A nanobody against an ArnR1-like winged helix-turn-helix protein

The target is an ArnR1-like winged helix-turn-helix domain-containing protein from Nitrososphaerota.

Target sequence: MPSSNTQENDESVSTPFLKHQYRTSFGITWDILRACMEAGIDGISVFKISQKANLSHSVVVDNCRRLTNVGIIKTNRIKKKYIFTITEKGIKFFYELEKFHDTIKEINIRY

Starting nanobody, numbered sequentially along the chain: QVQLQESGGGLVQPGGSLRLSCAASGTISSMYYLGWYRQAPGKERELVASIDRDNRANYAESVEGRFTISRDNVKNTLYLQMNSLKPEDTAMYYCRDIVEDSWGQGTQVTVSS

Co-folded model of the target and the binder:
């Protein structure tokens, strides 16, 4: 069960919980910011984020708008393309996310 | 508390090279996301180069291909190799630990004929 999956449709009454993989809003934010961190000063487009994070265009756009509004990323328009760069606030935020993630792995919350 | 101290600045002719060092001391630093910034007289401080925990480096367009950021996590030291220096590179250079929100005191780089 290796593929990343953005399915968040909660018709779970009929879906086997044990095999269901989905990304929370937290996980989506993580994947987007990781892509931004890797891109650095040059920034990254919606298409590249969608590809790297395995997210739909609309999910990327909606989340990037929210992240821009709170100052975690900055949106620039370059040659009619939207390019996103992570801010210092965003770097600090992602650091805390990674620390939290590492702690969860260390205490082996896995089932 | 993380303390940062730069060294290696000086006076150099155009086309010359300098290597800046920034030593981190004090409490254990994450060394998560580090940067070199510079401030020329009458200008705002600007990011010149950054390096993340995976050693991925990023550079301002004005220095791409001429400057190289690197680090030594054993010595807790950040470096900036500056080659092909130009008069417009004249500035006070600062190292920064972005996560710890720490700045060094700065080291002056002057590129003059």
């Amino acid at each position: 069960m290796p593929s990343s999956n953005t399915q968040e449709n909660d018709e779970s009454v009929s879906t086997p919980f044990l095999k269901h993989q989905y990304r929370t809003s937290f996980g989506i934010t993580w994947d987007i910011l990781r892509a931004c961190m890797e891109a650095g000063i040059d920034g990254i487009s919606v298409f590249k984020i969608s590809q790297k994070a395995n997210l739909s265009h609309s999910v990327v756009v909606d989340n990037c708008r929210r992240l821009t509004n709170v100052g975690i990323i900055k949106t620039n328009r370059i040659k009619k393309k939207y390019i996103f760069t992570i801010t210092e606030k965003g770097i600090k935020f992602f650091y805390e996310l990674e620390k939290f993630h590492d702690t969860i792995k260390e205490i082996n919350i896995r089932y | 508390q993380v303390q940062l101290q730069e060294s290696g600045g000086g006076l150099v002719q155009p086309g010359g090279s300098l290597r800046l060092s920034c030593a981190a001391s004090g409490t254990i630093s994450s060394m998560y996301y580090l940067g070199w910034y510079r401030q020329a007289p009458g200008k705002e401080r600007e990011l010149v180069a950054s390096i993340d925990r995976d050693n991925r480096a990023n550079y301002a367009e004005s220095v791409e291909g001429r400057f190289t950021i690197s680090r030594d996590n054993v010595k807790n030291t950040l470096y900036l190799q500056m080659n092909s220096l130009k008069p417009e590179d004249t500035a006070m250079y600062y190292c920064r630990d972005i996560v710890e929100d720490s700045w060094g005191q700065g080291t002056q780089v002057t590129v003059s004929s």

All structures and effects on binding described here are computed, and none has been tested by experiment.

The first variant pairs Tyr32→Lys in the binder's CDR1 with Arg53→Lys in CDR2. Tyr32 lies against the target's Met37, Ile91, Tyr95 and Glu98 and hydrogen-bonds to Glu98, which Arg53 also contacts through packing and a salt bridge. Predicted binding is weaker than for the starting design, and the model finds no reliable placement for the variant. Losing the ring's broad contact may be the cause here, but the two mutations cannot be separated.

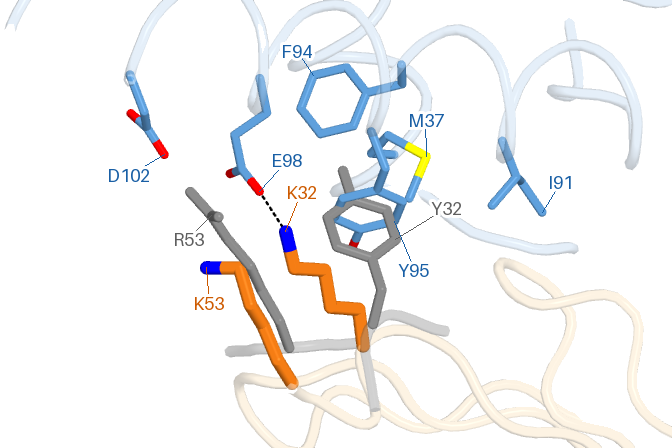
Tyr32→Lys and Arg53→Lys near the target's Met37, Ile91, Tyr95 and Glu98, with old side chains in gray, new ones in orange and target residues in blue. In every panel, a dashed line is a polar contact in that particular model; a bond that most other predictions lack is treated as absent in the text.

Tyr32→Asn changes only the ring that spans the target's helical surface from Met37 to Glu98. This variant scores below the starting design and has no dependable bound structure. A short polar amide probably cannot replace the packing that the ring supplies in this setting.

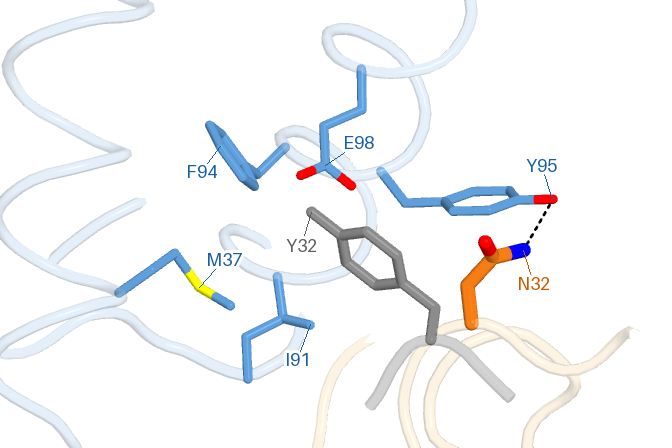
Tyr32→Asn with the target's Met37, Ile91, Phe94, Tyr95 and Glu98.

Tyr33→Trp in CDR1 comes with Arg56→Asn in CDR2. Tyr33 rests on the target's Met37 and Ile91, while Arg56 lies along Glu38 and hydrogen-bonds to its backbone. Predicted binding is about unchanged, so the starting design stays. Trp33 keeps Ile91 but not Met37, and Asn56 makes no lasting contact. The Glu38 interaction appears dispensable, at least in this combination.

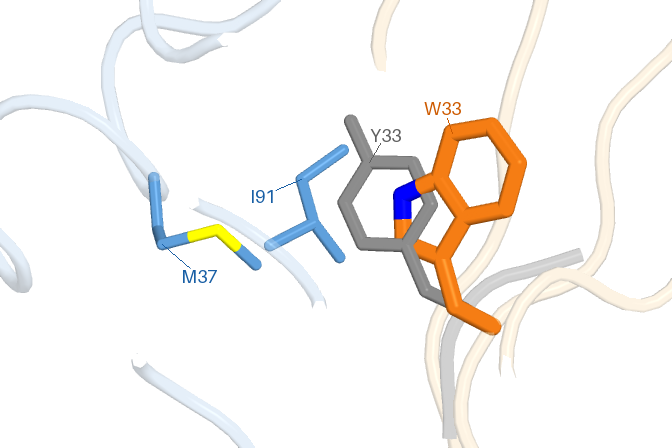
Tyr33→Trp beside the target's Met37 and Ile91.

Tyr32→Phe removes the hydroxyl from the ring that hydrogen-bonds to the target's Glu98, and Ile98→Phe enlarges a CDR3 residue in contact with the target's Glu88 and Ile91. The predicted effect is strongly negative, and the complex cannot be modeled with confidence. Either the missing hydroxyl or crowding in CDR3 could be responsible, and this variant alone cannot say which.

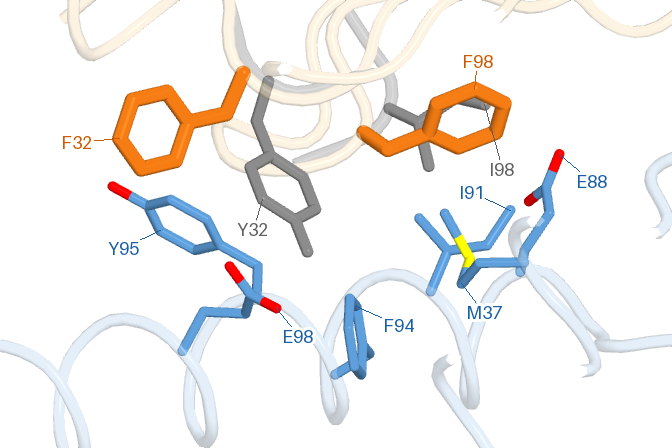
Tyr32→Phe and Ile98→Phe among the target's Met37, Glu88, Ile91, Tyr95 and Glu98.

The next variant combines Ser30→Asp, Tyr32→Asn and Asp101→Arg. Ser30 in CDR1 touches the target's Tyr95, Tyr32 covers the patch around it, and Asp101 in CDR3 forms a salt bridge with the target's Lys92. By the model, the variant is much less likely to bind, and its position on the target is uncertain. Asn32 is already unfavorable alone, and an arginine facing Lys92 could add repulsion, though neither charge change is tested separately.

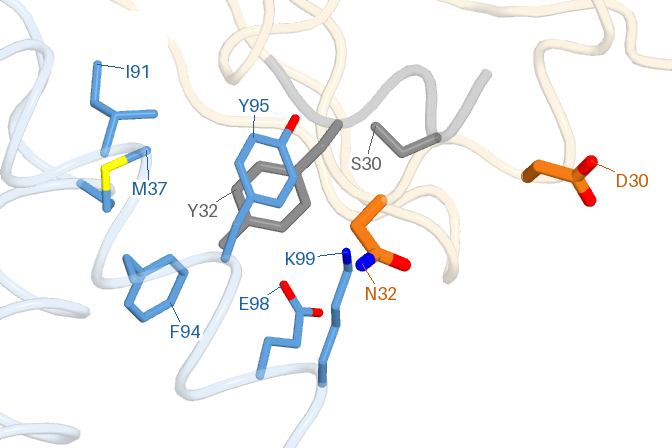
Tyr32→Asn and Ser30→Asp near the target's Met37, Ile91, Tyr95, Glu98 and Lys99.

Arg56→Lys keeps the positive charge on the binder residue that lies along the target's Glu38 and bonds to its backbone. It is predicted to weaken binding greatly, leaving no trustworthy docking arrangement. The contacts do not explain this, since the variant with asparagine here gives up Glu38 at no apparent cost.

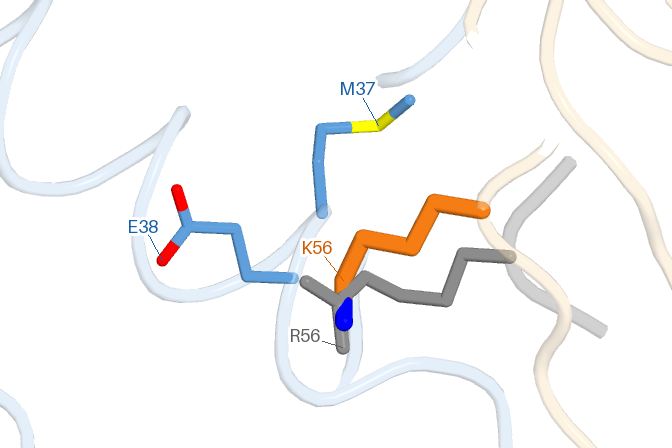
Arg56→Lys next to the target's Met37 and Glu38.

Val99→Ala shortens the CDR3 side chain that leans on the target's Tyr95. Predicted binding is much weaker, and the model cannot settle on a complex. Valine's branched hydrocarbon suits the face of an aromatic ring, and alanine is probably too short to cover it. As a single mutation, this points directly to the importance of binder position 99.

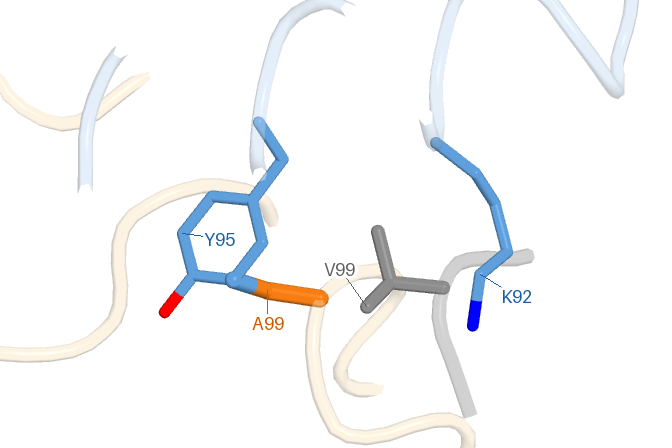
Val99→Ala facing the target's Lys92 and Tyr95.

Glu100→Gly removes a neighboring CDR3 side chain that has no consistent contact with the target. The variant scores level with the starting design and is not carried forward. Gly100 makes no steady contact either, which probably explains the tolerance. Elsewhere, the binder's Arg56 stops packing against the target's Glu38, and its Glu61 moves near the similarly charged target residue Asp42.

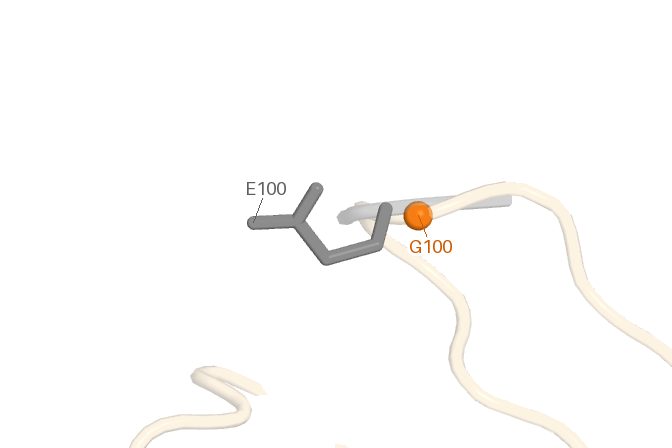
Glu100→Gly, with no target residue close enough to be drawn.

Tyr32→Phe now appears alone, taking the hydroxyl off the ring that contacts the target's Met37, Ile91, Tyr95 and Glu98. The predicted effect is neutral, and tyrosine stays. Phe32 loses Met37 and the hydrogen bond, but keeps its other packing and adds the target's Phe94. The ring therefore seems to matter more than its hydroxyl in this design. That also makes Ile98→Phe the likelier source of the earlier loss when the two were combined.

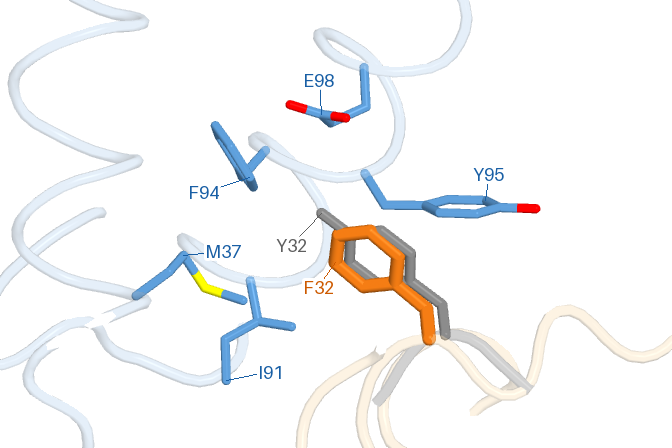
Tyr32→Phe against the target's Met37, Ile91, Phe94, Tyr95 and Glu98.

Tyr32→Ile replaces the same ring with a branched aliphatic group, while Tyr59→Leu alters a CDR2 residue that only grazes the target's Ile41. Together they score far below the starting design, with no convincing bound model. Isoleucine may lack the ring's reach, but an effect of Leu59 on the nanobody's own structure cannot be excluded.

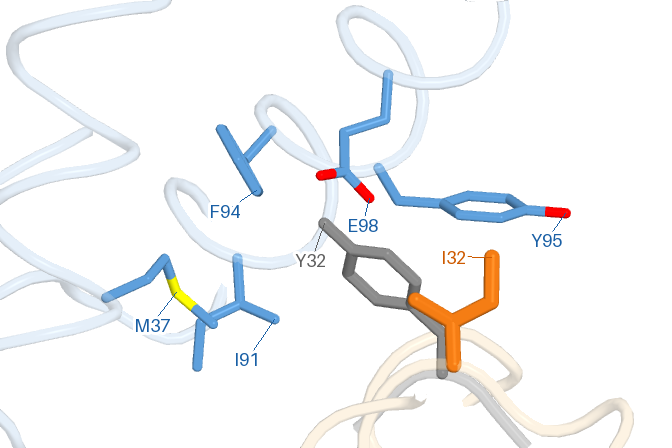
Tyr32→Ile near the target's Met37, Ile91, Phe94, Tyr95 and Glu98.

Tyr32→Trp, Arg53→Tyr and Asp101→Asn are made together. Tyr32 and Arg53 both engage the target's Glu98, and Asp101 pairs with its Lys92. Predicted binding is far weaker, and no reliable complex emerges. The variant removes the charges behind the Glu98 and Lys92 salt bridges while enlarging the ring at position 32, and any of these changes could contribute.

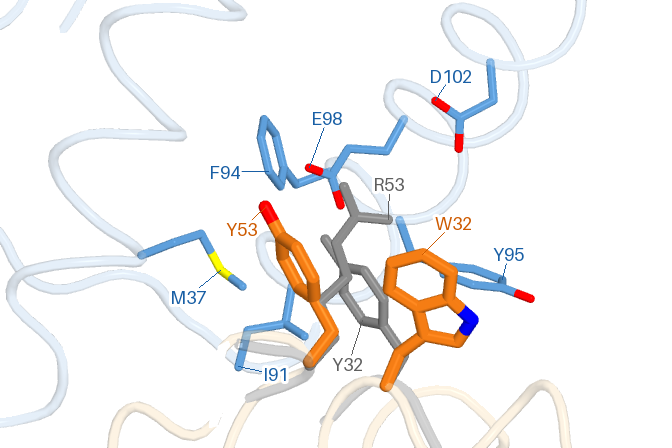
Tyr32→Trp and Arg53→Tyr, laid onto the earlier design's pose, near the target's Met37, Ile91, Tyr95, Glu98 and Asp102.

Tyr33→Phe, Asn58→Ser and Ile98→Leu involve all three CDRs. Tyr33 contacts the target's Met37 and Ile91, Asn58 sits against its loop residues Gly40 and Ile41, and Ile98 meets Glu88 and Ile91. The combination is predicted to strengthen binding and becomes the best design so far. Ser58 keeps the loop contacts and adds a hydrogen bond to the backbone of Ile41. Leu98 extends its packing to Lys92, while Phe33 retains only Ile91. A small hydroxyl side chain plausibly suits the exposed loop backbone, but no single mutation can be credited.

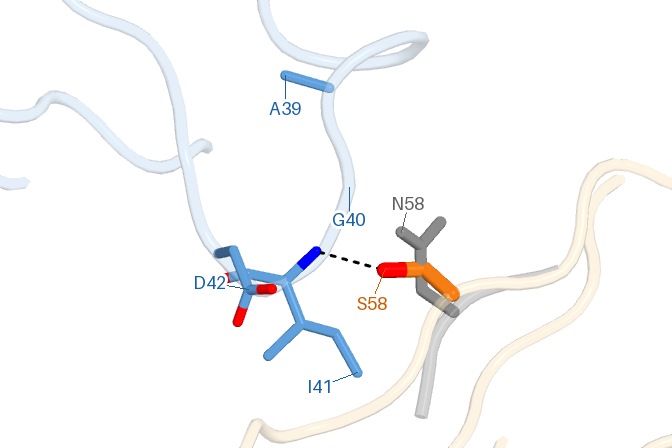
Asn58→Ser beside the target's Ala39, Gly40, Ile41 and Asp42.

On this new background, Leu98→Val trims the CDR3 residue lying against the target's Glu88, Ile91 and Lys92. Predicted binding is stronger again, and valine is carried forward. Val98 keeps the same partners, while the binder's Ser30 regains the target's Tyr95 and Phe33 picks up Met37. The smaller side chain may let CDR1 settle closer, which would also fit the poor result for the variant with phenylalanine at 98.

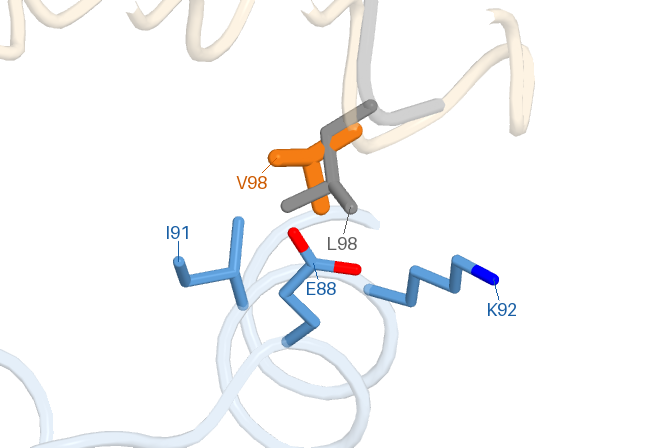
Leu98→Val against the target's Glu88, Ile91 and Lys92.

Tyr32→Lys and Arg53→Lys return, this time alongside Phe33, Ser58 and Val98. Beforehand, Tyr32 still covers the target's Met37, Ile91, Tyr95 and Glu98 and hydrogen-bonds to Glu98, and Arg53 still forms its salt bridge there. The variant scores above the best design so far and replaces it. Lys32 packs against Tyr95 and hydrogen-bonds to it through its own backbone, while Lys53 also contacts Tyr95 and preserves the salt bridge. Lysine's flexible hydrocarbon stem can lie along a ring while leaving its charged tip free.

The rest of the interface shifts too. The binder's Glu61 makes a backbone hydrogen bond to the target's Asp42 despite their like charges, and Arg96 adds packing to its salt bridge with Glu88. Ser30 leaves Tyr95, Ser58 leaves Gly40, and Val98 leaves Lys92. The same two mutations were unfavorable in the starting design, so the intervening changes probably allow a slightly different fit that no longer needs a ring at 32.

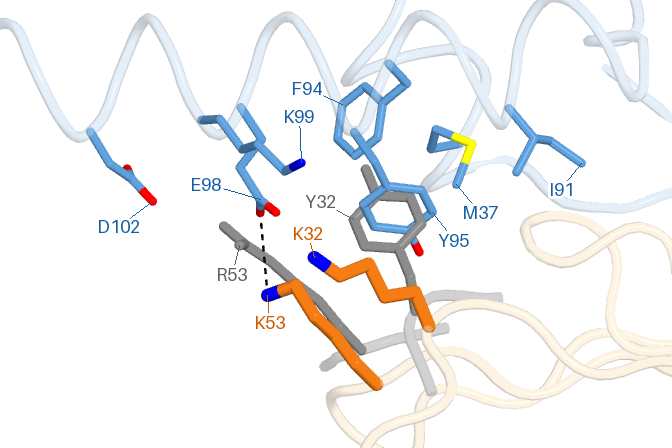
Tyr32→Lys and Arg53→Lys near the target's Met37, Ile91, Tyr95, Glu98 and Asp102.

Ser29→Ala, Phe33→Tyr and Arg56→Lys come next. Ser29 in CDR1 has no stable contact, Phe33 rests on the target's Met37 and Ile91, and Arg56 by now only brushes Glu38. Predicted binding stays about the same, and none of the mutations is kept. Tyr33 adds a contact with Tyr95, Ala29 remains away from the target, and Lys56 is as marginal as the arginine. The tolerance probably reflects a preserved ring at 33 and the peripheral location of the other two.

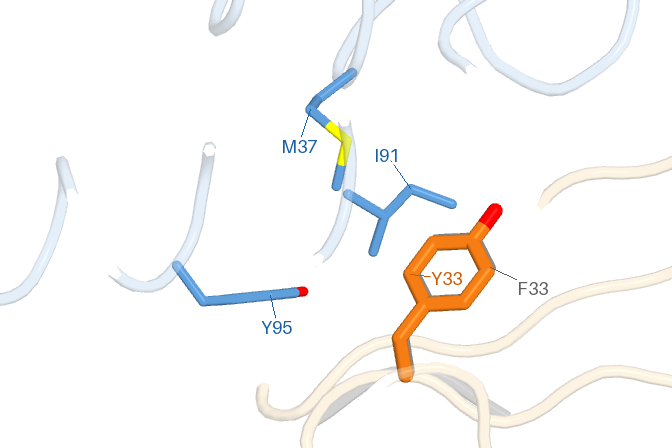
Phe33→Tyr with the target's Met37, Ile91 and Tyr95.

Ser30→Arg, Lys32→Leu and Phe33→Tyr all fall in CDR1. Ser30 no longer touches the target steadily, Lys32 packs and bonds to its Tyr95, and Phe33 covers Met37 and Ile91. The variant scores on a par with the best design so far, which stands. Arg30 finds no lasting partner, Tyr33 again reaches Tyr95, and Leu32 reproduces both the packing and the backbone hydrogen bond of lysine. This suggests that position 32 now works through its backbone and hydrocarbon, with little need for a charge.

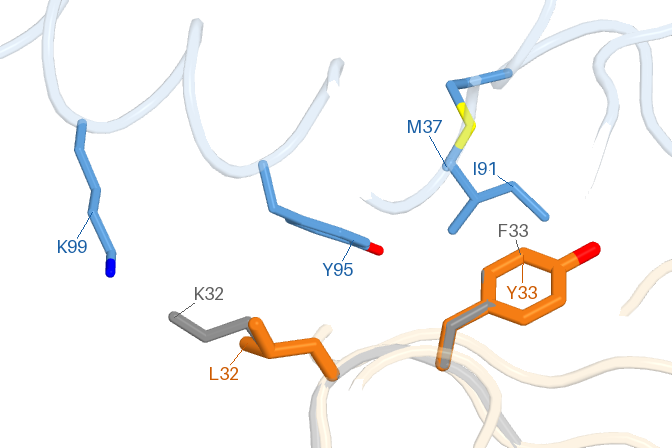
Phe33→Tyr and Lys32→Leu near the target's Met37, Ile91, Tyr95 and Lys99.

Phe33→Tyr alone restores the hydroxyl to the ring on the target's Met37 and Ile91. The predicted effect is negligible, so phenylalanine remains. Tyr33 holds those contacts and adds Tyr95 without any evident benefit. The ring's hydrophobic packing appears to be what counts.

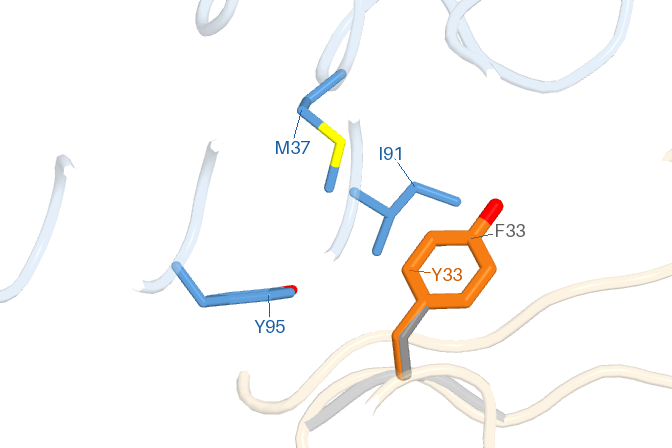
Phe33→Tyr beside the target's Met37, Ile91 and Tyr95.

Ser29→Ala and Arg56→Lys together change a binder residue with no steady contact and one that just skims the target's Glu38. By the model, the variant is about as likely to bind as the best design so far, and it is not adopted. Ala29 stays clear of the target, while Lys56 hydrogen-bonds to the Glu38 backbone. That bond seems to add little, and the large penalty for Lys56 in the starting design does not recur.

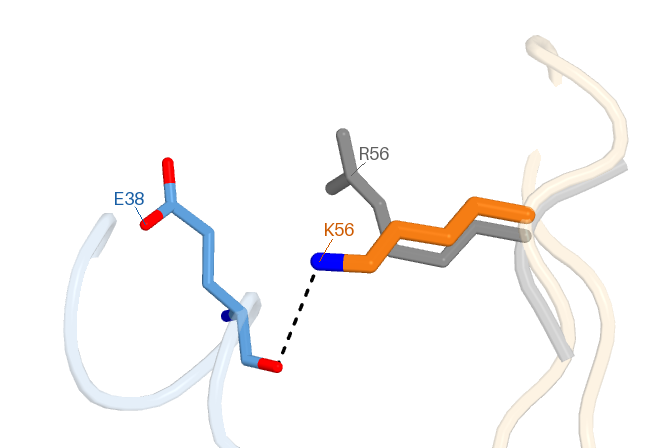
Arg56→Lys next to the target's Glu38.

Phe33→Lys, Asp52→Tyr and Val99→Ile change the ring on the target's Met37 and Ile91, a CDR2 residue at the edge of its Tyr95, and the valine lying against Tyr95. They are predicted to weaken binding sharply, and the model gives no dependable complex. A charge on the hydrophobic patch is a plausible cause, as is extra bulk around Tyr95, but these cannot be told apart.

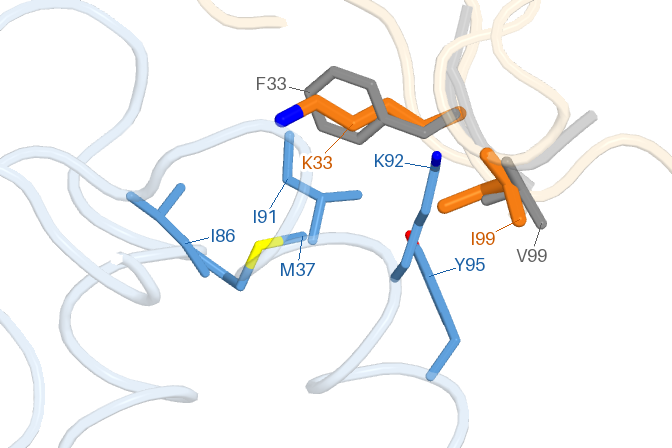
Phe33→Lys and Val99→Ile, laid onto the earlier design's pose, near the target's Met37, Ile91, Lys92 and Tyr95.

The best design overall carries Tyr32→Lys, Tyr33→Phe, Arg53→Lys, Asn58→Ser and Ile98→Val. Its predicted binding is far stronger than that of the starting design, and its interface is modeled with confidence.

Final sequence: QVQLQESGGGLVQPGGSLRLSCAASGTISSMKFLGWYRQAPGKERELVASIDKDNRASYAESVEGRFTISRDNVKNTLYLQMNSLKPEDTAMYYCRDVVEDSWGQGTQVTVSS

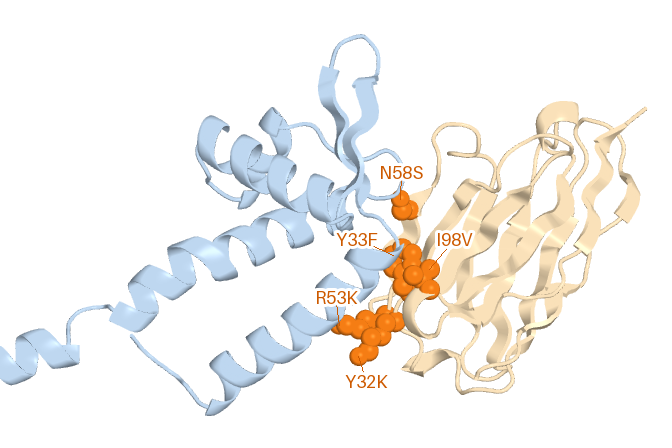
The whole final complex, with the target in pale blue, the binder in pale orange and the side chains that differ from the start as orange spheres.

The predictions favor a binder that covers the target's helical patch of Met37, Ile91 and Tyr95 with closely fitted side chains. That means an aromatic ring at binder position 33, where phenylalanine and tyrosine do equally well, and valines at 98 and 99, against Ile91 and Tyr95 respectively. With Phe33, Ser58 and Val98 in place, lysines at 32 and 53 are favored around Tyr95, and leucine also appears to serve at 32.

Around this patch, the best model pairs the binder's Lys53 with the target's Glu98, Arg96 with Glu88, and Asp101 with Lys92, although Asp101 also sits near the like-charged Glu88. The framework's Tyr37 hydrogen-bonds to Glu88 as well. On the target's loop, Leu47 and Ser58 pack against Ile41, Ser58 bonds to its backbone, and Glu61 makes a backbone hydrogen bond with Asp42. The separate worth of these contacts is not established. Binder positions 29, 30 and 56 look tolerant in the final design, as does 100 in the starting one.

The predictions argue against shrinking Val99 and, less directly, against a bulky ring at 98, a charge at 33, or removing the charges at 53 and 101. They also show that preferences at 32, 53 and 56 depend on the surrounding design, so a mutation disfavored on one background can be worth retesting once the interface has changed.